# Minibinder design against Magnetococcus marinus molybdenum cofactor guanylyltransferase

Target sequence: MLLWKGIPLWQHVFTRMAPQVASLTLLYSGNPTIFPEGLPITADLRRGHLGPLAGVETALTRMRTEWLFTAPVDLPLLPRDCVAQMALRAKQGDVLVVCAESCNRIHGTVALWHRKVLPNVQQALDEKRYGVLDFLRQTGFATCSFMRRDDGVDPFLNLNRPEDFQHLPKD

Starting minibinder, 81 residues: QDDDSSSSSGFESGLIVAAYKPYLLTGDVEEAKEVIREKLESMRKMKPSIVKEILRDALEIMKKYGADEELIRFVEELLNQ

This is the structural model for those sequences.
């Protein structure tokens, strides 16, 4: 479990998301005992570690929410108001998915998903089409653009290795 | 085909998912208060300093995006407990 400033990455993301949403759950298919007791954790409904679309299916099925927000656990710089900004875009009512965009890249796993997209997600999974961006291109989506941070770092920088942490701001 | 970070992230990092209700900008203040109470209960085992940070950040969002003043006062009272 990777730490930044003595705190696990998932916890950095959790604490940045928690103010912005009604409730949170961690989707994790590994050994859940590495997480604190009482943390809401569930595994994907489908076996086989099929990627983020399987997580979206699981969450839309179990949480029964009109809108679902998703983010990977390895984005410790997640903007503290990104959900509010993305929700404003979703209110235009012309799409079922709004994705974050920064540095000319679409972050398909940082997204708001309307529950009406569930049949499309299920169909893609049934057809073994697991690519998130391919799914979004076929289904239609909108983007919400985010600027680089004041320190020049991409707010959606994912951290996969300890050496990636050395370039983060101290404070 | 080389190993990439998305495969490794998919097994070890996971995905955080959240039910989004627009409770920060809702016209139903009493429903929003109940959502906040349920959220606090779900975090009761967390370190109190972390819970206060979450409430403080929520308050900043509420003020930035024009939440109902009654809801803002409700959260301010929770911070002062």
């Amino acid at each position: 479990m990777l730490l930044w400033k003595g705190i696990p990455l998932w916890q950095h993301v959790f604490t940045r998301m928690a103010p912005q949403v009604a409730s949170l759950t961690l989707l994790y298919s590994g050994n859940p005992t590495i997480f604190p007791e009482g943390l809401p954790i569930t595994a994907d409904l489908r076996r086989g570690h099929l990627g983020p679309l399987a997580g979206v299916e699981t969450a839309l099925t179990r949480m029964r929410t009109e809108w679902l927000f998703t983010a990977p656990v390895d984005l410790p710089l997640l903007p503290r108001d990104c959900v509010a900004q993305m929700a404003l875009r979703a209110k235009q009512g012309d799409v079922l998915v709004v994705c974050a965009e920064s540095c000319n890249r679409i972050h398909g796993t940082v997204a708001l998903w309307h529950r009406k997209v569930l049949p499309n997600v299920q169909q893609a999974l049934d057809e073994k089409r697991y690519g998130v961006l391919d799914f979004l291109r076929q289904t239609g989506f909108a983007t919400c653009s985010f600027m680089r941070r004041d320190d020049g770092v991409d707010p959606f920088l994912n951290l996969n290795r300890p050496e990636d942490f050395q370039h983060l701001p101290k404070d | 085909q080389d190993d990439d970070s998305s495969s490794s992230s998919g097994f070890e990092s996971g995905l955080i998912v959240a039910a989004y209700k627009p409770y920060l900008l809702t016209g139903d203040v009493e429903e929003a208060k109940e959502v906040i109470r349920e959220k606090l209960e779900s975090m009761r085992k967390m370190k109190p300093s972390i819970v206060k940070e979450i409430l403080r950040d929520a308050l900043e969002i509420m003020k930035k995006y024009g939440a109902d003043e009654e809801l803002i006062r409700f959260v301010e009272e929770l911070l002062n407990q």

The site combined a sheet with neighbouring helices. Binder residues 15 to 19 formed a strand that hydrogen-bonded to the target backbone around Thr25 on one side and Ala71 on the other. The binder's second helix lay against target Pro19 and made salt bridges to target Arg80 and Asp81. All structures and effects described here were computed, and none was measured.

Each mutant was built on the template, meaning the best design at that point. Mutations always refer to the binder.

Mutant 1. Gln1 to Asn was combined with Met46 to Glu. Gln1 had no lasting contact, while Met46 rested on target Phe14. The predicted effect was positive, and this became the template. Neither new residue held a steady contact, although binder Val17 and Ala19 now reached target Met63. The contacts did not clearly explain the gain.

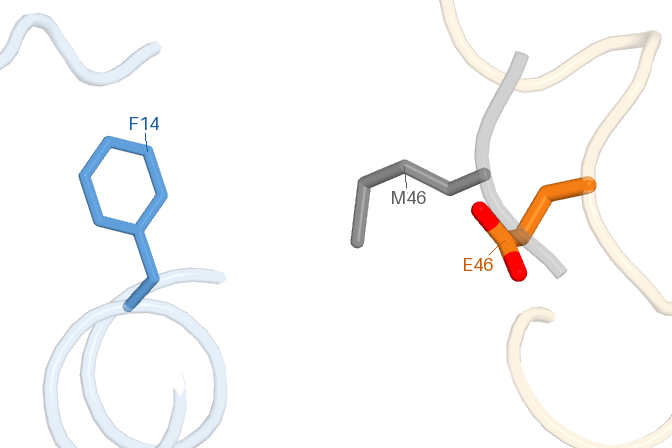
Met46 to Glu beside target Phe14, with the old side chain gray, the new one orange and the target blue. Each close-up shows one of several predicted models, with close polar atoms joined by dashes; the text goes by what most predictions agree on, which may be fewer bonds.

Mutant 2. Val17 to Asn and Ala19 to Val altered the strand. Val17 had sat among target Thr25, Leu27, Ala59, Met63 and Thr70, and Ala19 against target Met63 and Thr65. Computed binding went down sharply, and no reliable pose emerged. Burying a polar amide, crowding position 19, or both could have been responsible.

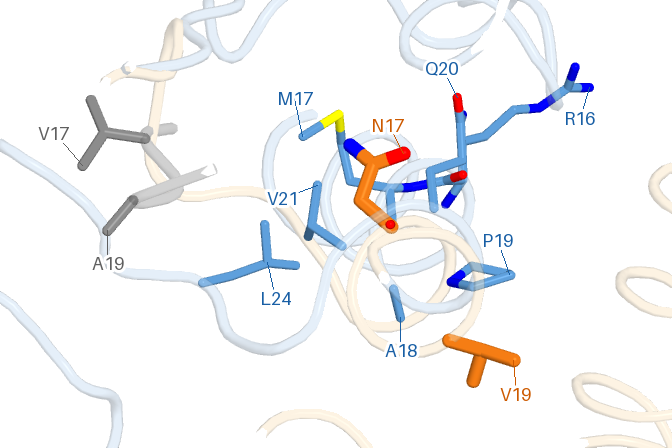
Val17 to Asn and Ala19 to Val, overlaid on the earlier pose, with target Met17, Pro19, Val21 and Leu24.

Mutant 3. Leu15 to Met replaced a side chain touching target Leu27 and Ala71, and Ala58 to Arg one touching target Pro19. The modelled interface deteriorated. Met15 lay against target Gly55 and Thr70, while Arg58 hydrogen-bonded to the backbone of target Pro19. Binder Tyr23 lost its own bond there, so arginine may merely have displaced an existing interaction.

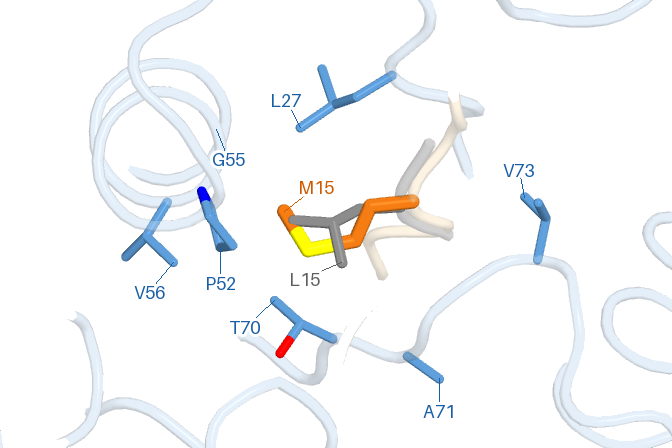
Leu15 to Met among target Leu27, Gly55, Thr70 and Ala71.

Mutant 4. Ile16 to Leu came with Arg44 to Lys. Ile16 had nestled against target Val13, Phe14, Leu24 and Val73, whereas Arg44 had no regular partner. The predicted effect was negative. Leu16 exchanged target Leu24 for Met17 and Leu26. Its different branching perhaps fitted less well, though the contacts showed no obvious defect.

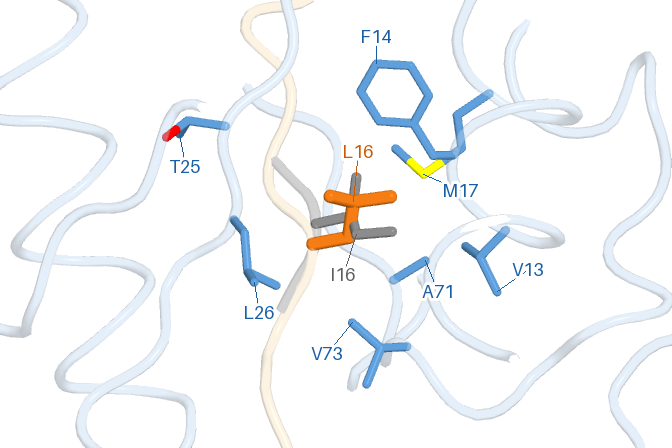
Ile16 to Leu with target Val13, Phe14, Met17 and Leu26.

Mutant 5. Glu12 to Val was paired with Ala18 to Val. Glu12 had grazed target residues 28 to 30; Ala18 had touched target Val21 and shared a backbone hydrogen bond with target Phe69. The predicted effect was strongly negative, and the binder could not be placed with confidence. A branched side chain may have been too bulky at position 18.

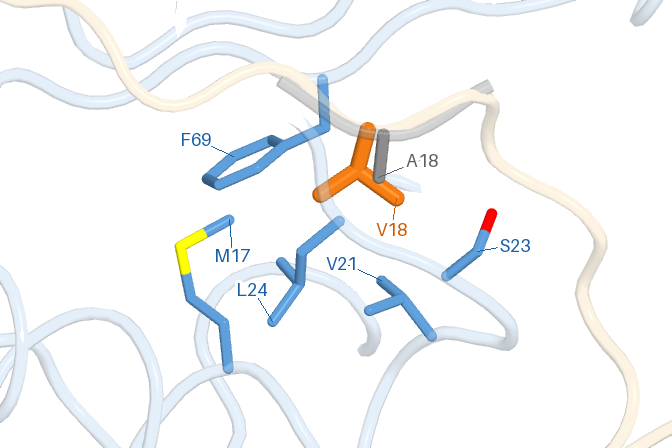
Ala18 to Val near target Val21, Leu24 and Phe69.

Mutant 6. Leu15 to Met and Ile16 to Phe changed adjacent strand residues, the first touching target Leu27 and Ala71, the second target Val13, Phe14, Leu24 and Val73. Computed binding went up, and both mutations entered the template. Met15 again met target Gly55 and Thr70. Phe16 kept the isoleucine's partners and added target Trp10, Met17 and Leu26. The ring plausibly filled this hydrophobic pocket more completely, although it was never tested alone.

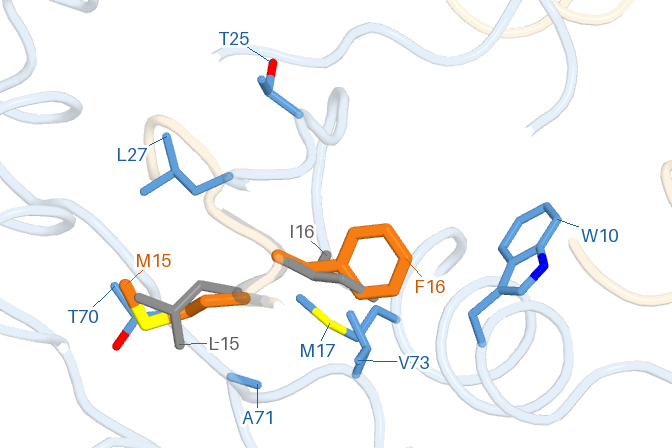
Ile16 to Phe and Leu15 to Met amid target Trp10, Met17, Leu27 and Thr70.

Mutant 7. Met15 to Tyr and Ala58 to Tyr replaced residues lying against target Gly55 and Thr70, and target Pro19, respectively. Computed binding went far down, leaving no trustworthy pose. One or both sites probably lacked room for a rigid aromatic ring.

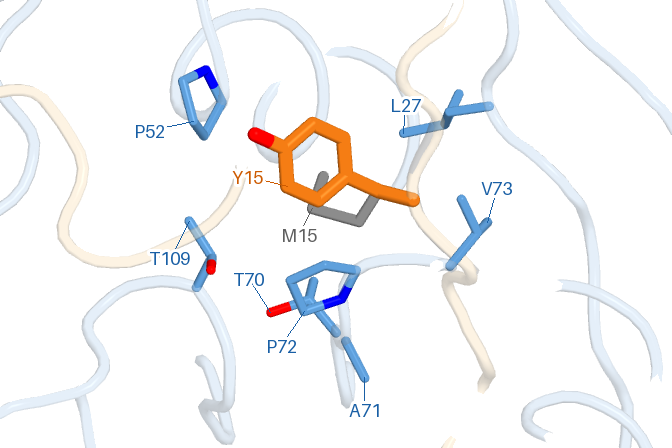
Met15 to Tyr with target Leu27, Pro52, Thr70 and Pro72.

Mutant 8. Met15 to Val accompanied Leu25 to Ile. Met15 had reached target Gly55 and Thr70, while Leu25 only brushed target Ala84. The modelled interface deteriorated markedly. Val15 retained the backbone bond to target Leu27 but lost the packing, and Ile25 remained peripheral. Valine was probably too short to fill the space.

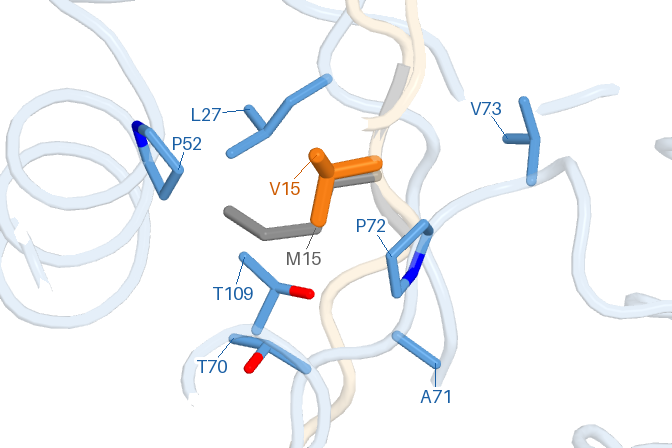
Met15 to Val beside target Leu27, Pro52 and Thr70.

Mutant 9. Asp2 to Glu changed a residue without a stable contact, and Ile54 to Ala one resting on target Ala18 and Pro19. Computed binding went down. Glu2 only skimmed target Leu133. Ala54 scarcely reached target Pro19, which also lost its packing against binder Ala58 and Ile61, suggesting that isoleucine had helped seat the helix.

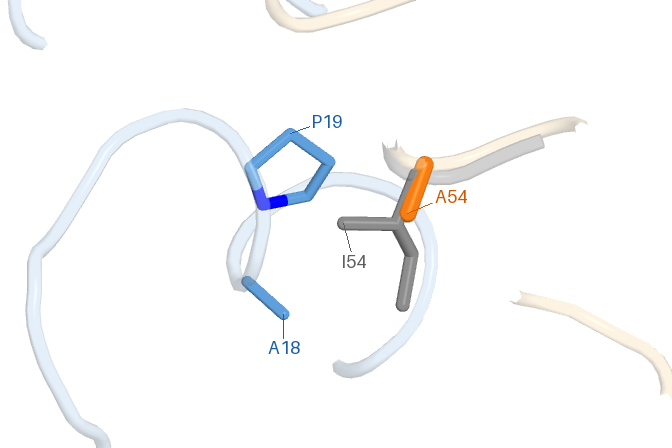
Ile54 to Ala opposite target Ala18 and Pro19.

Mutant 10. Phe16 to Ile was joined by Val17 to Met. Phe16 had occupied the pocket around target Trp10 and Phe14, and Val17 had contacted target Thr25, Leu27, Ala59 and Met63. A large negative effect was predicted. Ile16 lacked the ring's contacts with target Trp10, Leu24 and Leu26, while binder Met17 extended to target Leu68 and Thr70. One side of the strand may have been underfilled and the other crowded.

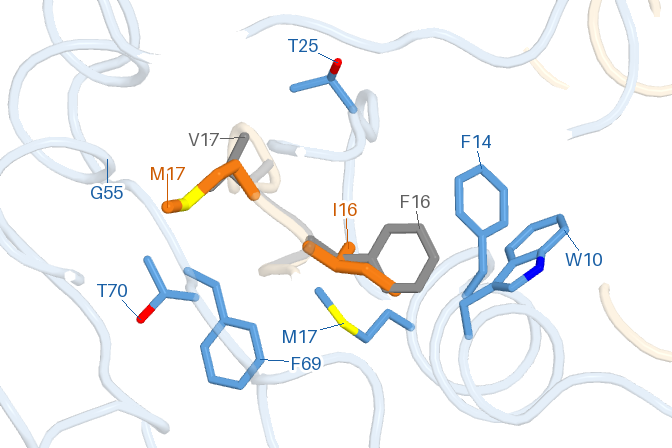
Phe16 to Ile and Val17 to Met with target Trp10, Phe14, Thr25 and Thr70.

Mutant 11. Ser8 to Ala and Lys45 to Phe changed loop residues that had no persistent target contact. The modelled interface improved, making this the new template. Ala8 barely met target His49, but Phe45 settled against target Phe14, Pro36, Gly38 and Leu39. Binder Met43 also gained target Phe14, and binder Glu46 hydrogen-bonded to target Gln11. Covering this nonpolar patch was the likelier cause, though neither mutation was isolated.

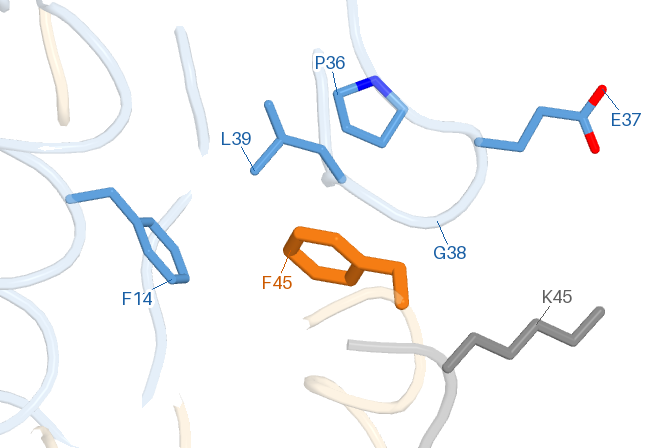
Lys45 to Phe, with the old binder overlaid on the new pose, near target Phe14, Pro36 and Leu39.

Mutant 12. Val17 to Leu was tried with Ala58 to Arg. Val17 had packed against target Thr25, Leu27 and Ala59, and Ala58 against target Pro19. The predicted effect was negative. Leu17 kept its backbone bond to target Thr25 but no longer packed there. Arg58 bonded to the backbone of target Val21, while binder Tyr23 lost its hold on target Pro19 and Val21. Either enlargement could have disturbed a close fit.

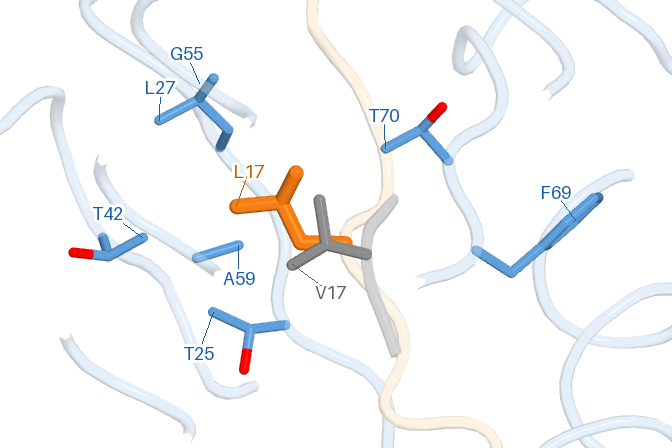
Val17 to Leu among target Thr25, Leu27, Thr42 and Ala59.

Mutant 13. Val17 to Leu, at the same site, came this time with Ile61 to Leu. Ile61 had touched target Pro19 and Gln20. Computed binding went down. Leu61 kept those partners and added target Asp81, but Leu17 again gave up packing against target Thr25. The repetition suggested that compact, strand-favoring valine suited position 17 better.

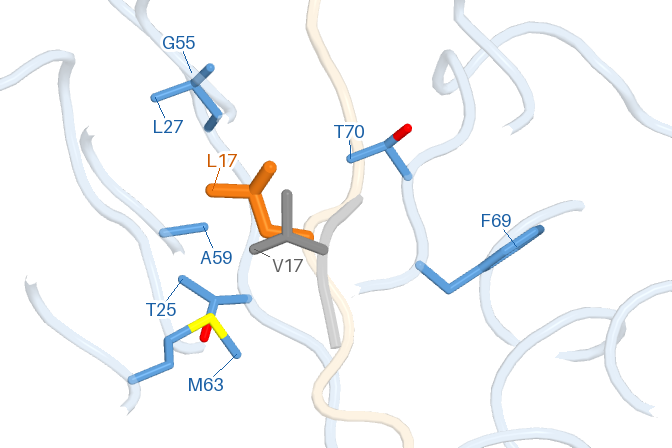
Val17 to Leu with target Thr25, Leu27, Ala59 and Met63.

Mutant 14. Ala19 to Phe and Ala58 to Arg replaced alanines touching target Thr65 and Pro19, respectively. The modelled interface deteriorated severely. Phe19 spread across target Arg62, Met63, Thr65 and Leu68, and Arg58 again bonded to target Val21, but binder Tyr23 lost its packing against target Val21 and Ala22. Accommodating the added bulk may have cost more than the new contacts returned.

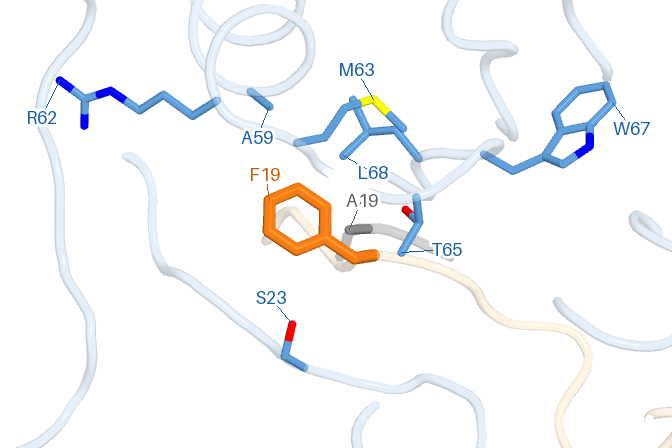
Ala19 to Phe against target Arg62, Met63, Thr65 and Leu68.

Mutant 15. Ser13 to Gly was combined with Ala19 to Phe. Ser13 had lightly touched target Tyr28 and Val73, and Ala19 had rested on target Thr65. Computed binding went down steeply. Gly13 stayed marginal, and the ring found the same partners as in mutant 14. Phe19, common to both, was the likely liability, although its contacts did not show why.

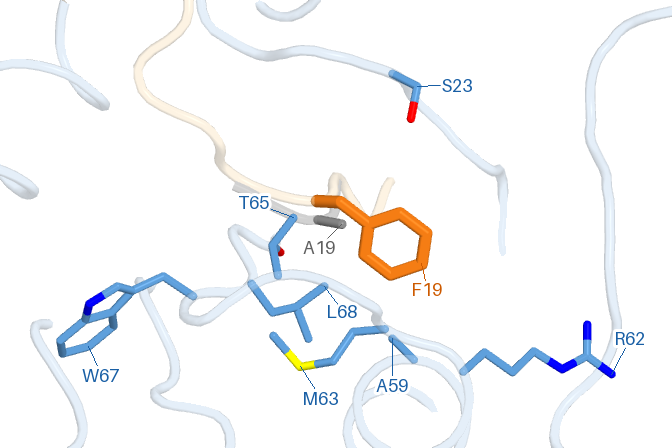
Ala19 to Phe near target Ser23, Met63, Thr65 and Trp67.

Mutant 16. Asp2 to Tyr came with Leu24 to Arg. Asp2 had no consistent partner, and binder Leu24 just grazed target Pro19. The predicted effect was negative. Tyr2 found no steady contact, while Arg24 sat near target Lys91 and binder Tyr23 lost packing against target Val21 and Ala22. Repulsion between the positive charges was a plausible cause.

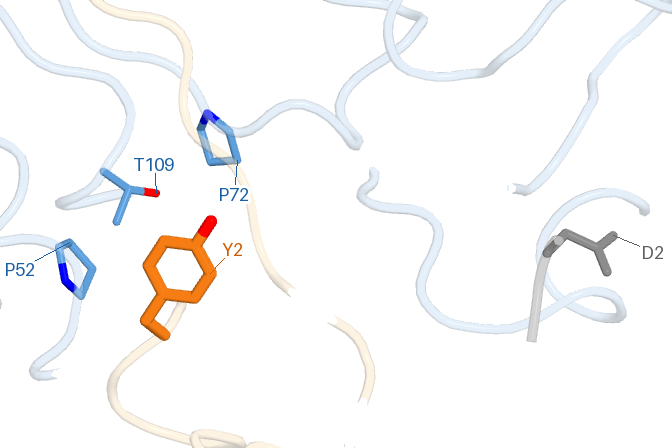
Asp2 to Tyr, with the old binder overlaid on the new pose, alongside target Pro52, Pro72 and Thr109.

The best design was mutant 11, carrying Gln1 to Asn, Ser8 to Ala, Leu15 to Met, Ile16 to Phe, Lys45 to Phe and Met46 to Glu. Its interface was confidently modelled, and computed binding was far above that of the starting design.

Final sequence: NDDDSSSASGFESGMFVAAYKPYLLTGDVEEAKEVIREKLESMRFEKPSIVKEILRDALEIMKKYGADEELIRFVEELLNQ

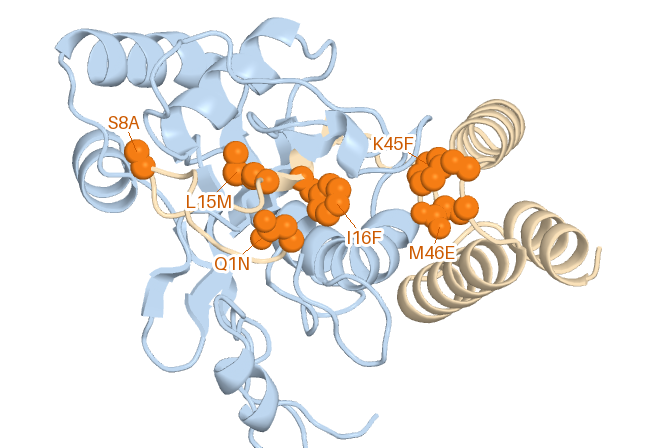
The final complex, with the target pale blue, the binder pale orange and side chains that differ from the start as orange spheres.

The predictions favored a binder strand hydrogen-bonded along both edges, with side chains sized to each site: flexible methionine at 15, phenylalanine in the hydrophobic pocket at 16, valine at 17, and alanines at 18 and 19. Beyond the strand, they favored binder Phe45 over the patch around target Phe14, and binder Ile54 and Ala58 against target Pro19. Binder Tyr20, Tyr23, Lys39, Asp57, Lys64 and Tyr65 supplied further packing and polar bonds but were never varied.

The predictions disfavored tyrosine or valine at binder position 15, leucine at 16, longer or polar residues at 17, added bulk at 18, 19 or 58, truncation at 54, and positive charge near target Lys91. Because mutations always came in pairs, each of these preferences remained an inference.